Mutations in an antibody Fv modelled against a HypC-family chaperone

The target is a HypC/HybG/HupF family hydrogenase formation chaperone from the Patescibacteria group.

Target sequence: MCVTFPGKIISKKGMTAVVESNGRKVEIKIDAVPDVKKEDWILVYGDLALKRMSKKEAEETIKILSND

Starting Fv, with heavy (H:) and light (L:) chains each numbered sequentially: VH: EVQLQQSGPELVKPGASVKMSCKASGYVPRSAIFHWNKQSHGKSLEWIGYIIVHLEHTGYNHKFKGKATLTVDKSSSTAYMDVRTLTSEDSAVYYCGRDHKGILDYWGQGTTLTVSS VL: DVLMTQTPLSLPVSLGDQASISCRSSQTLVDVWGENILEWYLQKPGQSPKLLIYKASNRASGVPDRFSGSGSGTDFTLKISRVEAEDLGVYYCFQLLHLPPTFGGGTKLEIK

A model of the two together, with the target as the first chain:
Amino acid sequence: MCVTFPGKIISKKGMTAVVESNGRKVEIKIDAVPDVKKEDWILVYGDLALKRMSKKEAEETIKILSND
Amino acid sequence: EVQLQQSGPELVKPGASVKMSCKASGYVPRSAIFHWNKQSHGKSLEWIGYIIVHLEHTGYNHKFKGKATLTVDKSSSTAYMDVRTLTSEDSAVYYCGRDHKGILDYWGQGTTLTVSS
Amino acid sequence: DVLMTQTPLSLPVSLGDQASISCRSSQTLVDVWGENILEWYLQKPGQSPKLLIYKASNRASGVPDRFSGSGSGTDFTLKISRVEAEDLGVYYCFQLLHLPPTFGGGTKLEIK
Repeated sequence: MCVTFPGKIISKKGMTAVVESNGRKVEIKIDAVPDVKKEDWILVYGDLALKRMSKKEAEETIKILSND
Repeated sequence: EVQLQQSGPELVKPGASVKMSCKASGYVPRSAIFHWNKQSHGKSLEWIGYIIVHLEHTGYNHKFKGKATLTVDKSSSTAYMDVRTLTSEDSAVYYCGRDHKGILDYWGQGTTLTVSS
Repeated sequence: DVLMTQTPLSLPVSLGDQASISCRSSQTLVDVWGENILEWYLQKPGQSPKLLIYKASNRASGVPDRFSGSGSGTDFTLKISRVEAEDLGVYYCFQLLHLPPTFGGGTKLEIK
């Protein structure tokens, strides 16, 4: 089942990206955030990138998710 | 058990705006996501958009960008949708849904909007 | 946008019959983990939709085992082994793999 979790862009090919999220590397669709680059943080939902995140925002989100 | 209570029916004139609400009760994680869907009479559902509560981040179906605006009150776990510049084509039942593990498994009862002169 | 095509649009049945509803998507609904991200909902008259099936084949909590989902990729089927009166209504397939999420046009299950 899908949950939201921050992920970090490893590489990009067209409208997909390899993202490291929650200890895993996964291919993610980036249609909603086509301008992301390597090392950018994103919010992952299933195999979708929902928004670009700052590193600080990603860390805060991980903290919230660990408390939920 | 999670329950989503939506605001009551609205009868409005063309050109007006309406703001409807969706209040969640029961256990609602801070990471909750609310979705909104439109159903015109006798037709299928159209997805409007989502809002992620703790980030107040929204995403919209391109068809509803500029038409619908989604907001949330974090403290009360209440999602809102403002629909502007109303026409008869906006007459529909509007549903909120809570995303649970990637699925819309909790739906509100719907808010009926009727736009009539 | 991903087009979700349901057939038939209307499915008249007698109580106790088997029912079969098809949903076809214009793009694959297989995610990066190999899961088919396809949901089925039932909307009874005057009610909100209720989740029946998620990930193409998993029954949601409280859904009777006479409901089963199958299929993969772009072709999916919902089956009801023995239709009961409470099963009547409109069935929708739904995908949330591609933005924007989209619903099928619906299949009305009704008495002959």

All structures and changes in binding described here come from computation, and none is a measurement.

1. The first candidate is H:Y50V+H:K101M. H:Y50, in CDR-H2, rests against target L50, while H:K101, in CDR-H3, only grazes target M1 and C2. Predicted binding is much weaker, and the starting Fv remains the working design. The complex has no reliable pose. Losing the broad aromatic ring is a plausible cause, but this candidate cannot separate the two mutations.

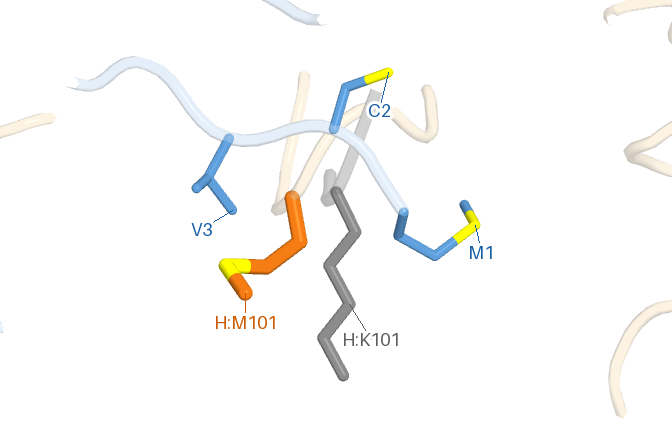
H:K101M near target M1, C2 and V3, overlaid on the earlier pose, with the old side chain gray, the new one orange and target residues blue. The close-ups each come from a single predicted structure, whose polar contacts are dashed; the description keeps to bonds found in a majority of the models.

2. H:L55F enlarges a CDR-H2 leucine that lies against target M53 and the helix residue E57. The modelled interface deteriorates sharply, and the mutation is dropped. No dependable placement emerges. Both side chains are hydrophobic, so the difficulty is probably one of shape, with a rigid ring too bulky for the space that leucine fills.

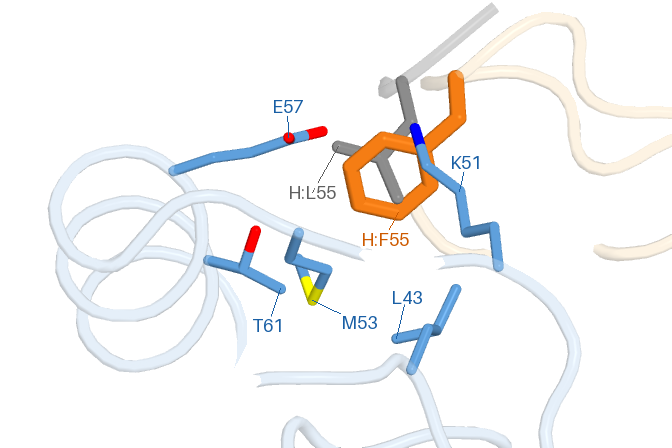
H:L55F with target L43, M53, E57 and T61.

3. H:I52L+H:H57V alters two CDR-H2 residues. H:I52 brushes target L43 and L50, and H:H57 leans on target K51. The pair is predicted to diminish binding greatly and is not kept. The binding mode becomes uncertain. Valine offers no polar partner for the lysine, although the shifted branch point at H:52 could also contribute.

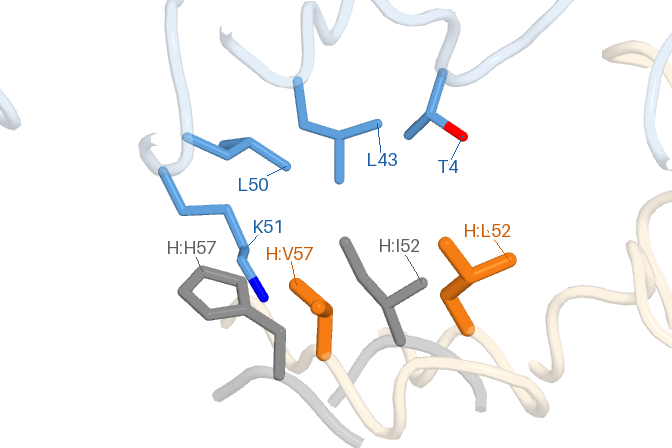
H:I52L+H:H57V with target T4, L43, L50 and K51.

4. H:P29V+H:S31L acts on CDR-H1, where H:P29 touches target D68 and H:S31 hydrogen-bonds to it through both backbone and side chain. Predicted binding is essentially unchanged, and the working design stays as it is. H:V29 makes no lasting contact, H:L31 meets target I64, and L:L99 loses target L48. The new hydrophobic contact may offset the lost hydrogen bonds, or those bonds may be worth little.

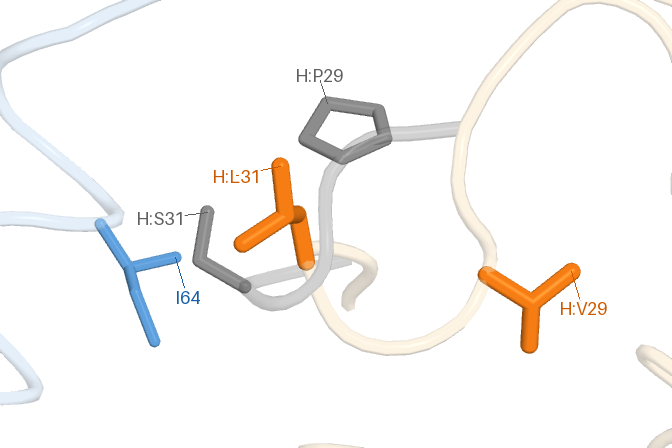
H:P29V+H:S31L near target I64, with the old binder overlaid on the new pose.

5. H:G102F adds a ring to a CDR-H3 glycine that is in marginal contact with target C2 and Y45. The modelled interaction gets weaker, so glycine stays. The candidate cannot be positioned with confidence. Phenylalanine may crowd the target's N-terminal segment, or it may restrict a loop conformation that glycine allows.

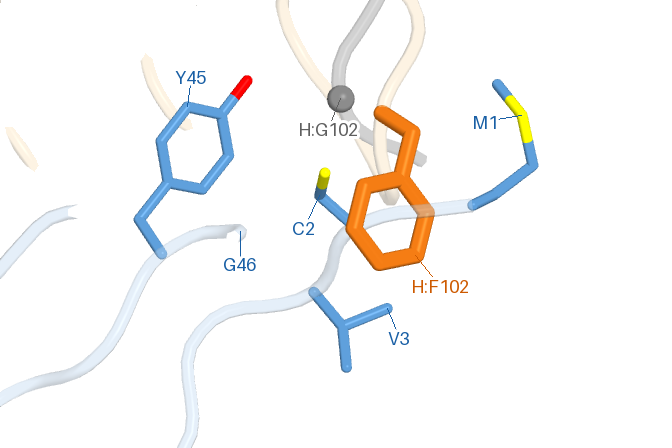
H:G102F overlaid on the earlier pose, near target M1, C2, V3 and Y45.

6. In H:Y27F+L:L99H, the CDR-H1 tyrosine only skims target D68, while the CDR-L3 leucine sits against target L48. Predicted binding is far weaker, and both mutations are discarded. No trustworthy pose results. A polar imidazole may suit the hydrophobic neighbor poorly, but an effect of removing the tyrosine hydroxyl cannot be excluded.

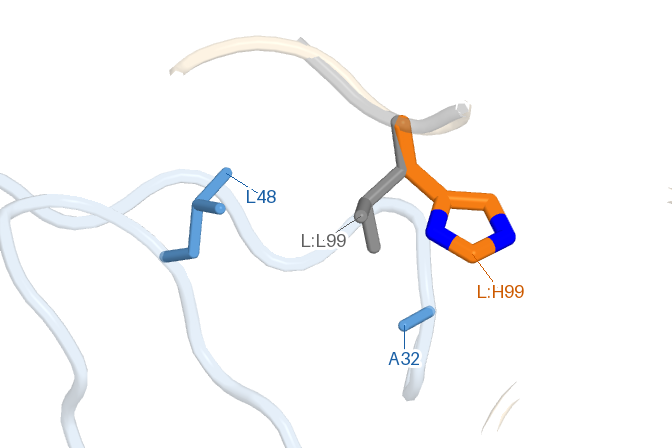
L:L99H overlaid on the earlier pose, near target A32 and L48.

7. H:K101M now appears alone, replacing the lysine that lightly touches target M1 and C2. The modelled interface holds about level, and the mutation is not adopted. The methionine settles against target M1, so an uncharged chain of similar length seems acceptable here. This points to H:Y50V as the likely source of the loss in candidate 1.

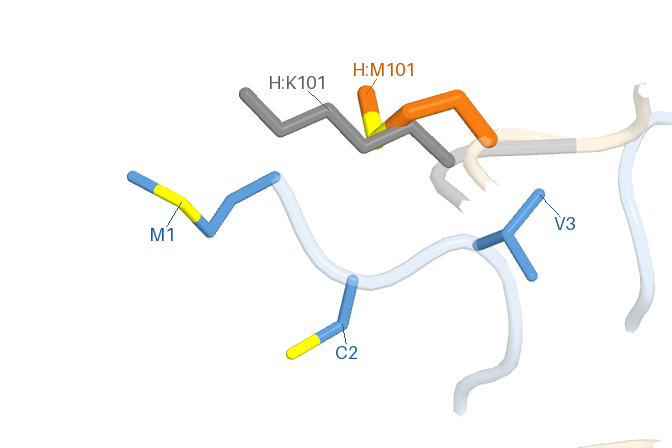
H:K101M with target M1, C2 and V3.

8. H:H57V is also tested singly, removing the histidine that contacts target K51. The modelled interaction gets much weaker, and the working design is unchanged. Again the pose is unresolved. This mutation is enough to account for candidate 3, which leaves the effect of H:I52L unknown. A short, nonpolar side chain appears to be a poor neighbor for the lysine.

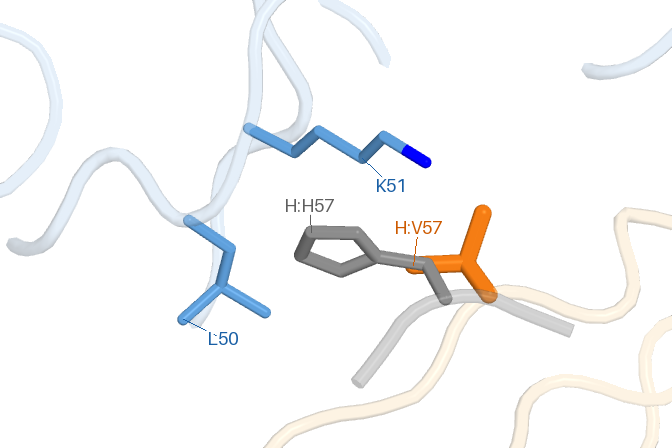
H:H57V with target L50 and K51.

9. H:H57L+L:D31K puts a longer aliphatic residue in place of the histidine beside target K51 and reverses the charge of a CDR-L1 aspartate that just reaches target D47. The combination is predicted to diminish binding severely and is set aside. No convincing complex forms in the model. Leucine may share valine's lack of polarity at H:57, though the part played by L:D31K is not isolated.

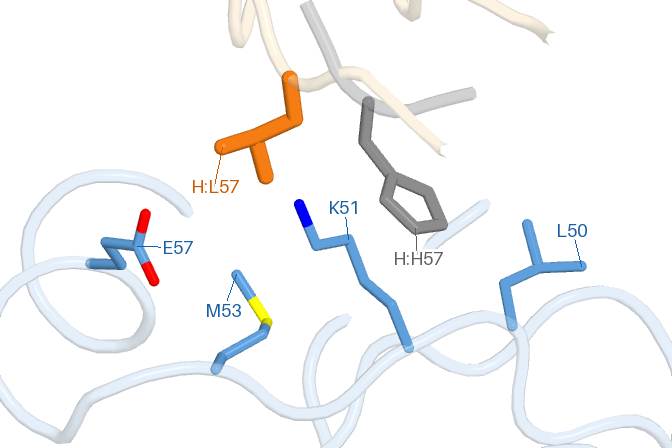
H:H57L with target L50, K51, M53 and E57.

10. H:Y50L exchanges the tyrosine that lies against target L50 for an aliphatic residue larger than valine. The modelled interface deteriorates greatly, so tyrosine is retained. The Fv finds no well-defined position. Together with candidate 1, this suggests that hydrophobicity alone is insufficient and that the site needs the flat ring, its reach or its hydroxyl.

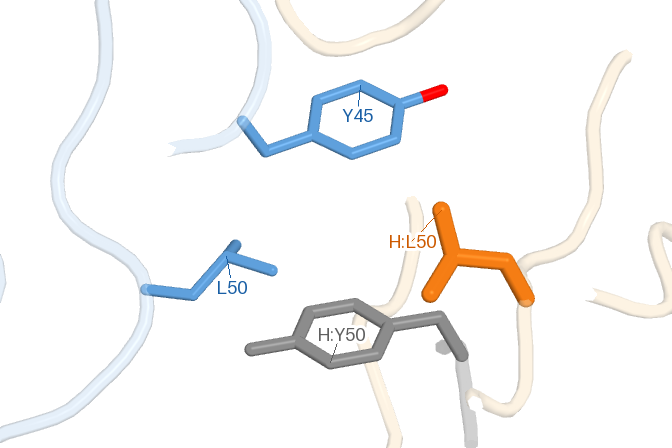
H:Y50L with target Y45 and L50.

11. H:H54Y enlarges the CDR-H2 histidine that rests on I64 in the target's helix. Predicted binding stays about the same, and the mutation is not carried forward. Tyrosine keeps the contact with target I64 and adds target T61. The helix surface seems to accept either ring, and the additional contact brings no evident benefit.

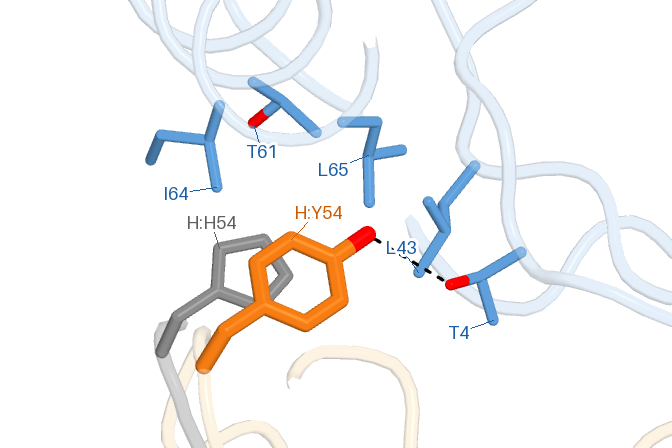
H:H54Y with target L43, T61, I64 and L65.

12. H:H54V shortens the same residue, removing the ring next to target I64. Predicted binding is much weaker, and histidine remains. The model gives no credible pose. Since tyrosine is tolerated and valine is not, the position probably needs a ring, or at least a side chain long enough to reach the helix.

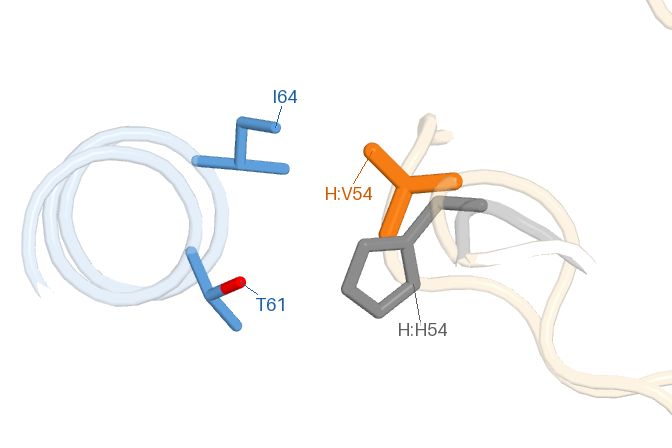
H:H54V with target T61 and I64.

13. H:H57E places an acid where histidine contacts target K51. The modelled interface improves greatly, and this candidate becomes the working design. The glutamate lies along target K51 and forms a salt bridge with it. Elsewhere, H:R30 gains a salt bridge to target E60, H:Y50 gains target Y45, and H:L55 trades target E57 for L43, while L:L99 loses target L48. Charge pairing is the likely driver, consistent with the losses seen when valine or leucine occupies this position.

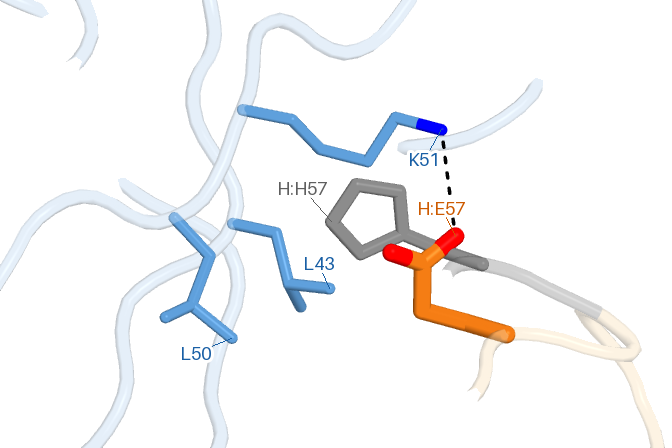
H:H57E with target L43, L50 and K51.

14. L:V32Y enlarges a CDR-L1 valine that, in the new working design, nestles among target F5, V26 and D47. The modelled interaction gets far weaker, and the mutation is rejected. The complex no longer has a clear arrangement. The valine probably occupies a tight, largely hydrophobic recess with no room for a tyrosine.

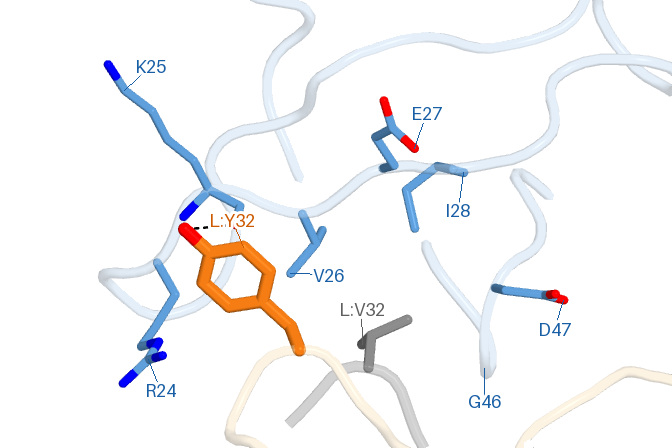
L:V32Y with target R24, V26, I28, G46 and D47.

15. L:P101F replaces a CDR-L3 proline that makes glancing contact with target Y45. This is predicted to diminish binding substantially, so proline stays. No secure pose is found, and so light a contact explains little of the loss. The proline may hold the loop in shape, or phenylalanine may crowd the nearby junction of the heavy and light chains.

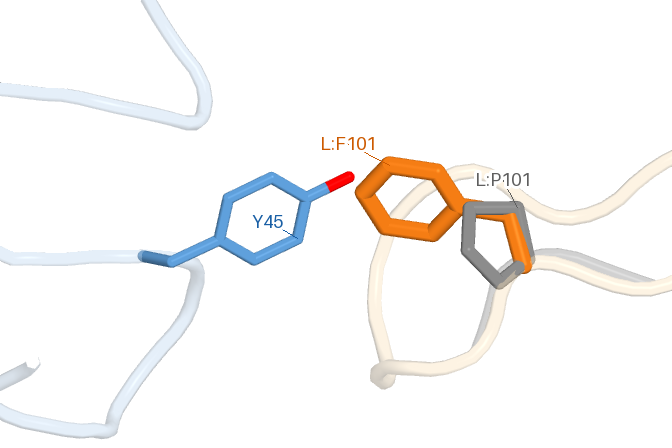
L:P101F overlaid on the earlier pose, near target Y45.

16. L:D31S removes the charge from a CDR-L1 aspartate that has no persistent target contact in the working design. Predicted binding is stronger, and the mutation joins H:H57E in the working design. Serine makes no steady contact either, but L:E35 gains a hydrogen bond to the backbone of target M1. The effect appears indirect, perhaps through a repositioned loop or reduced repulsion from target D47.

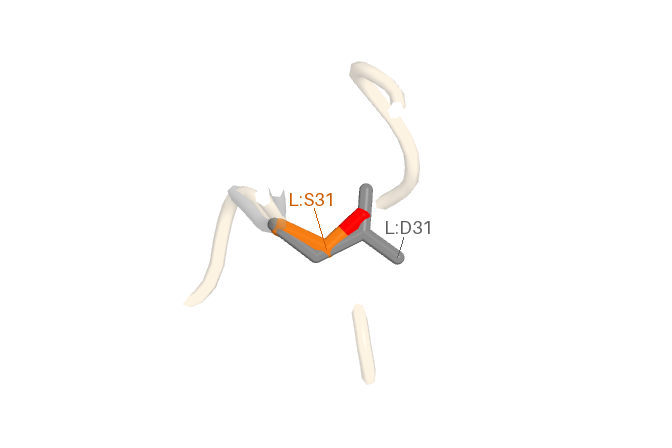
L:D31S, with no target residue close enough to be drawn.

17. L:V32K puts a long, positively charged side chain in place of the valine touching target F5, V26 and D47. The modelled interface deteriorates markedly, and valine is kept. Lysine retains only target V26 and forms no salt bridge with D47. L:W33 loses target F5 and its hydrogen bond to the backbone of target C2, and H:Y50 loses target Y45, although H:S31 gains target L65. As with tyrosine, a larger and more polar residue seems to disrupt a close fit.

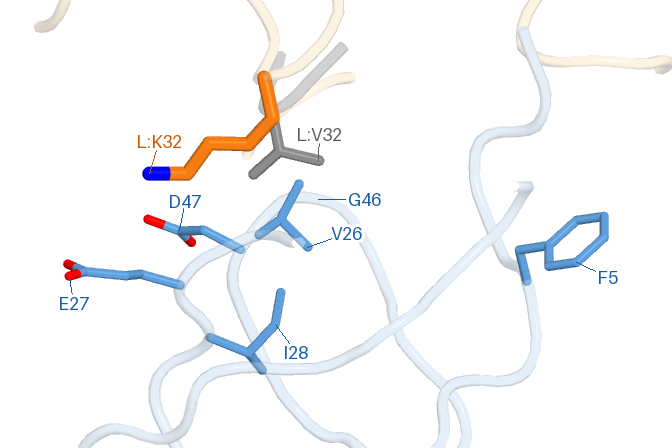
L:V32K with target F5, V26, G46 and D47.

18. H:A32L+H:G102S changes a CDR-H1 alanine with no stable target contact and the CDR-H3 glycine, which now grazes target V3. The pair is predicted to boost binding, and both mutations enter the working design. H:S102 rests against target V3 and hydrogen-bonds to its backbone, L:L97 also gains V3, and H:L32 stays out of steady contact. A small polar residue may fit where phenylalanine did not, but the leucine could help by supporting its loop, so neither mutation can take sole credit.

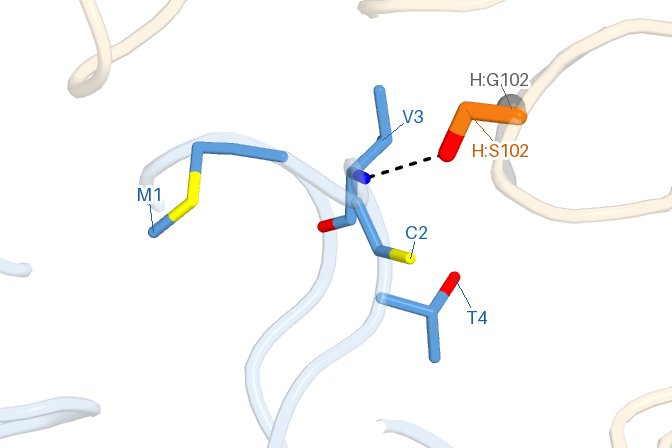
H:G102S with target M1, C2, V3 and T4.

The best design overall is candidate 18, which carries H:A32L+H:H57E+H:G102S+L:D31S. Its predicted binding is much stronger than that of the starting Fv, and its interface is modelled with confidence.

Final sequence: VH: EVQLQQSGPELVKPGASVKMSCKASGYVPRSLIFHWNKQSHGKSLEWIGYIIVHLEETGYNHKFKGKATLTVDKSSSTAYMDVRTLTSEDSAVYYCGRDHKSILDYWGQGTTLTVSS VL: DVLMTQTPLSLPVSLGDQASISCRSSQTLVSVWGENILEWYLQKPGQSPKLLIYKASNRASGVPDRFSGSGSGTDFTLKISRVEAEDLGVYYCFQLLHLPPTFGGGTKLEIK

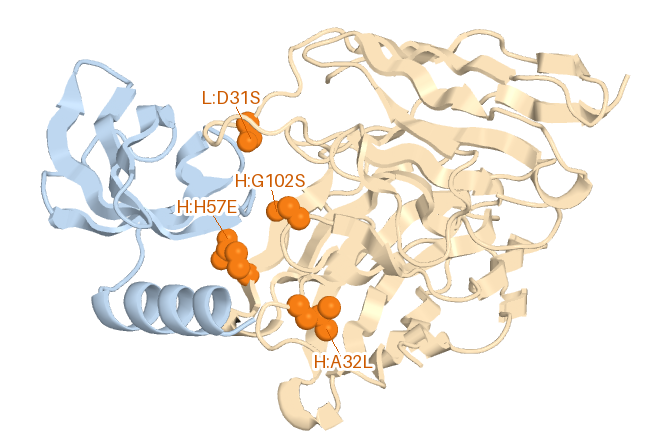
The final complex, with the target pale blue, the binder pale orange and side chains that differ from the start shown as orange spheres.

The predictions favor a binder that combines charge pairing with closely fitted hydrophobic contacts. The clearest preference is for glutamate at H:57, opposite target K51, where aliphatic residues are best avoided. Nearby, the models favor tyrosine at H:50 against target Y45, and leucine over phenylalanine at H:55 against target L43 and M53. Along the target's helix, H:R30 pairs with E60, and H:H54 hydrogen-bonds to T61 and touches I64. Histidine or tyrosine suits H:54, whereas valine does not.

On the light chain, the predictions favor a compact hydrophobic residue at L:32, against target F5 and V26, and disfavor tyrosine or lysine there even with target D47 close by. They also favor serine over aspartate at L:31 and proline over phenylalanine at L:101. L:W33, never itself mutated, spreads across target M1, F5, S21, R24 and V26.

The target's N-terminal segment offers backbone hydrogen bonds, made in the final model by L:E35 to M1, L:W33 to C2 and H:S102 to V3. A small residue appears to suit H:102, with serine tested only alongside H:A32L. Overall, the predictions favor matching charges, satisfying exposed backbone groups and keeping the rings at H:50 and H:54, while avoiding added bulk where small or medium side chains already fit.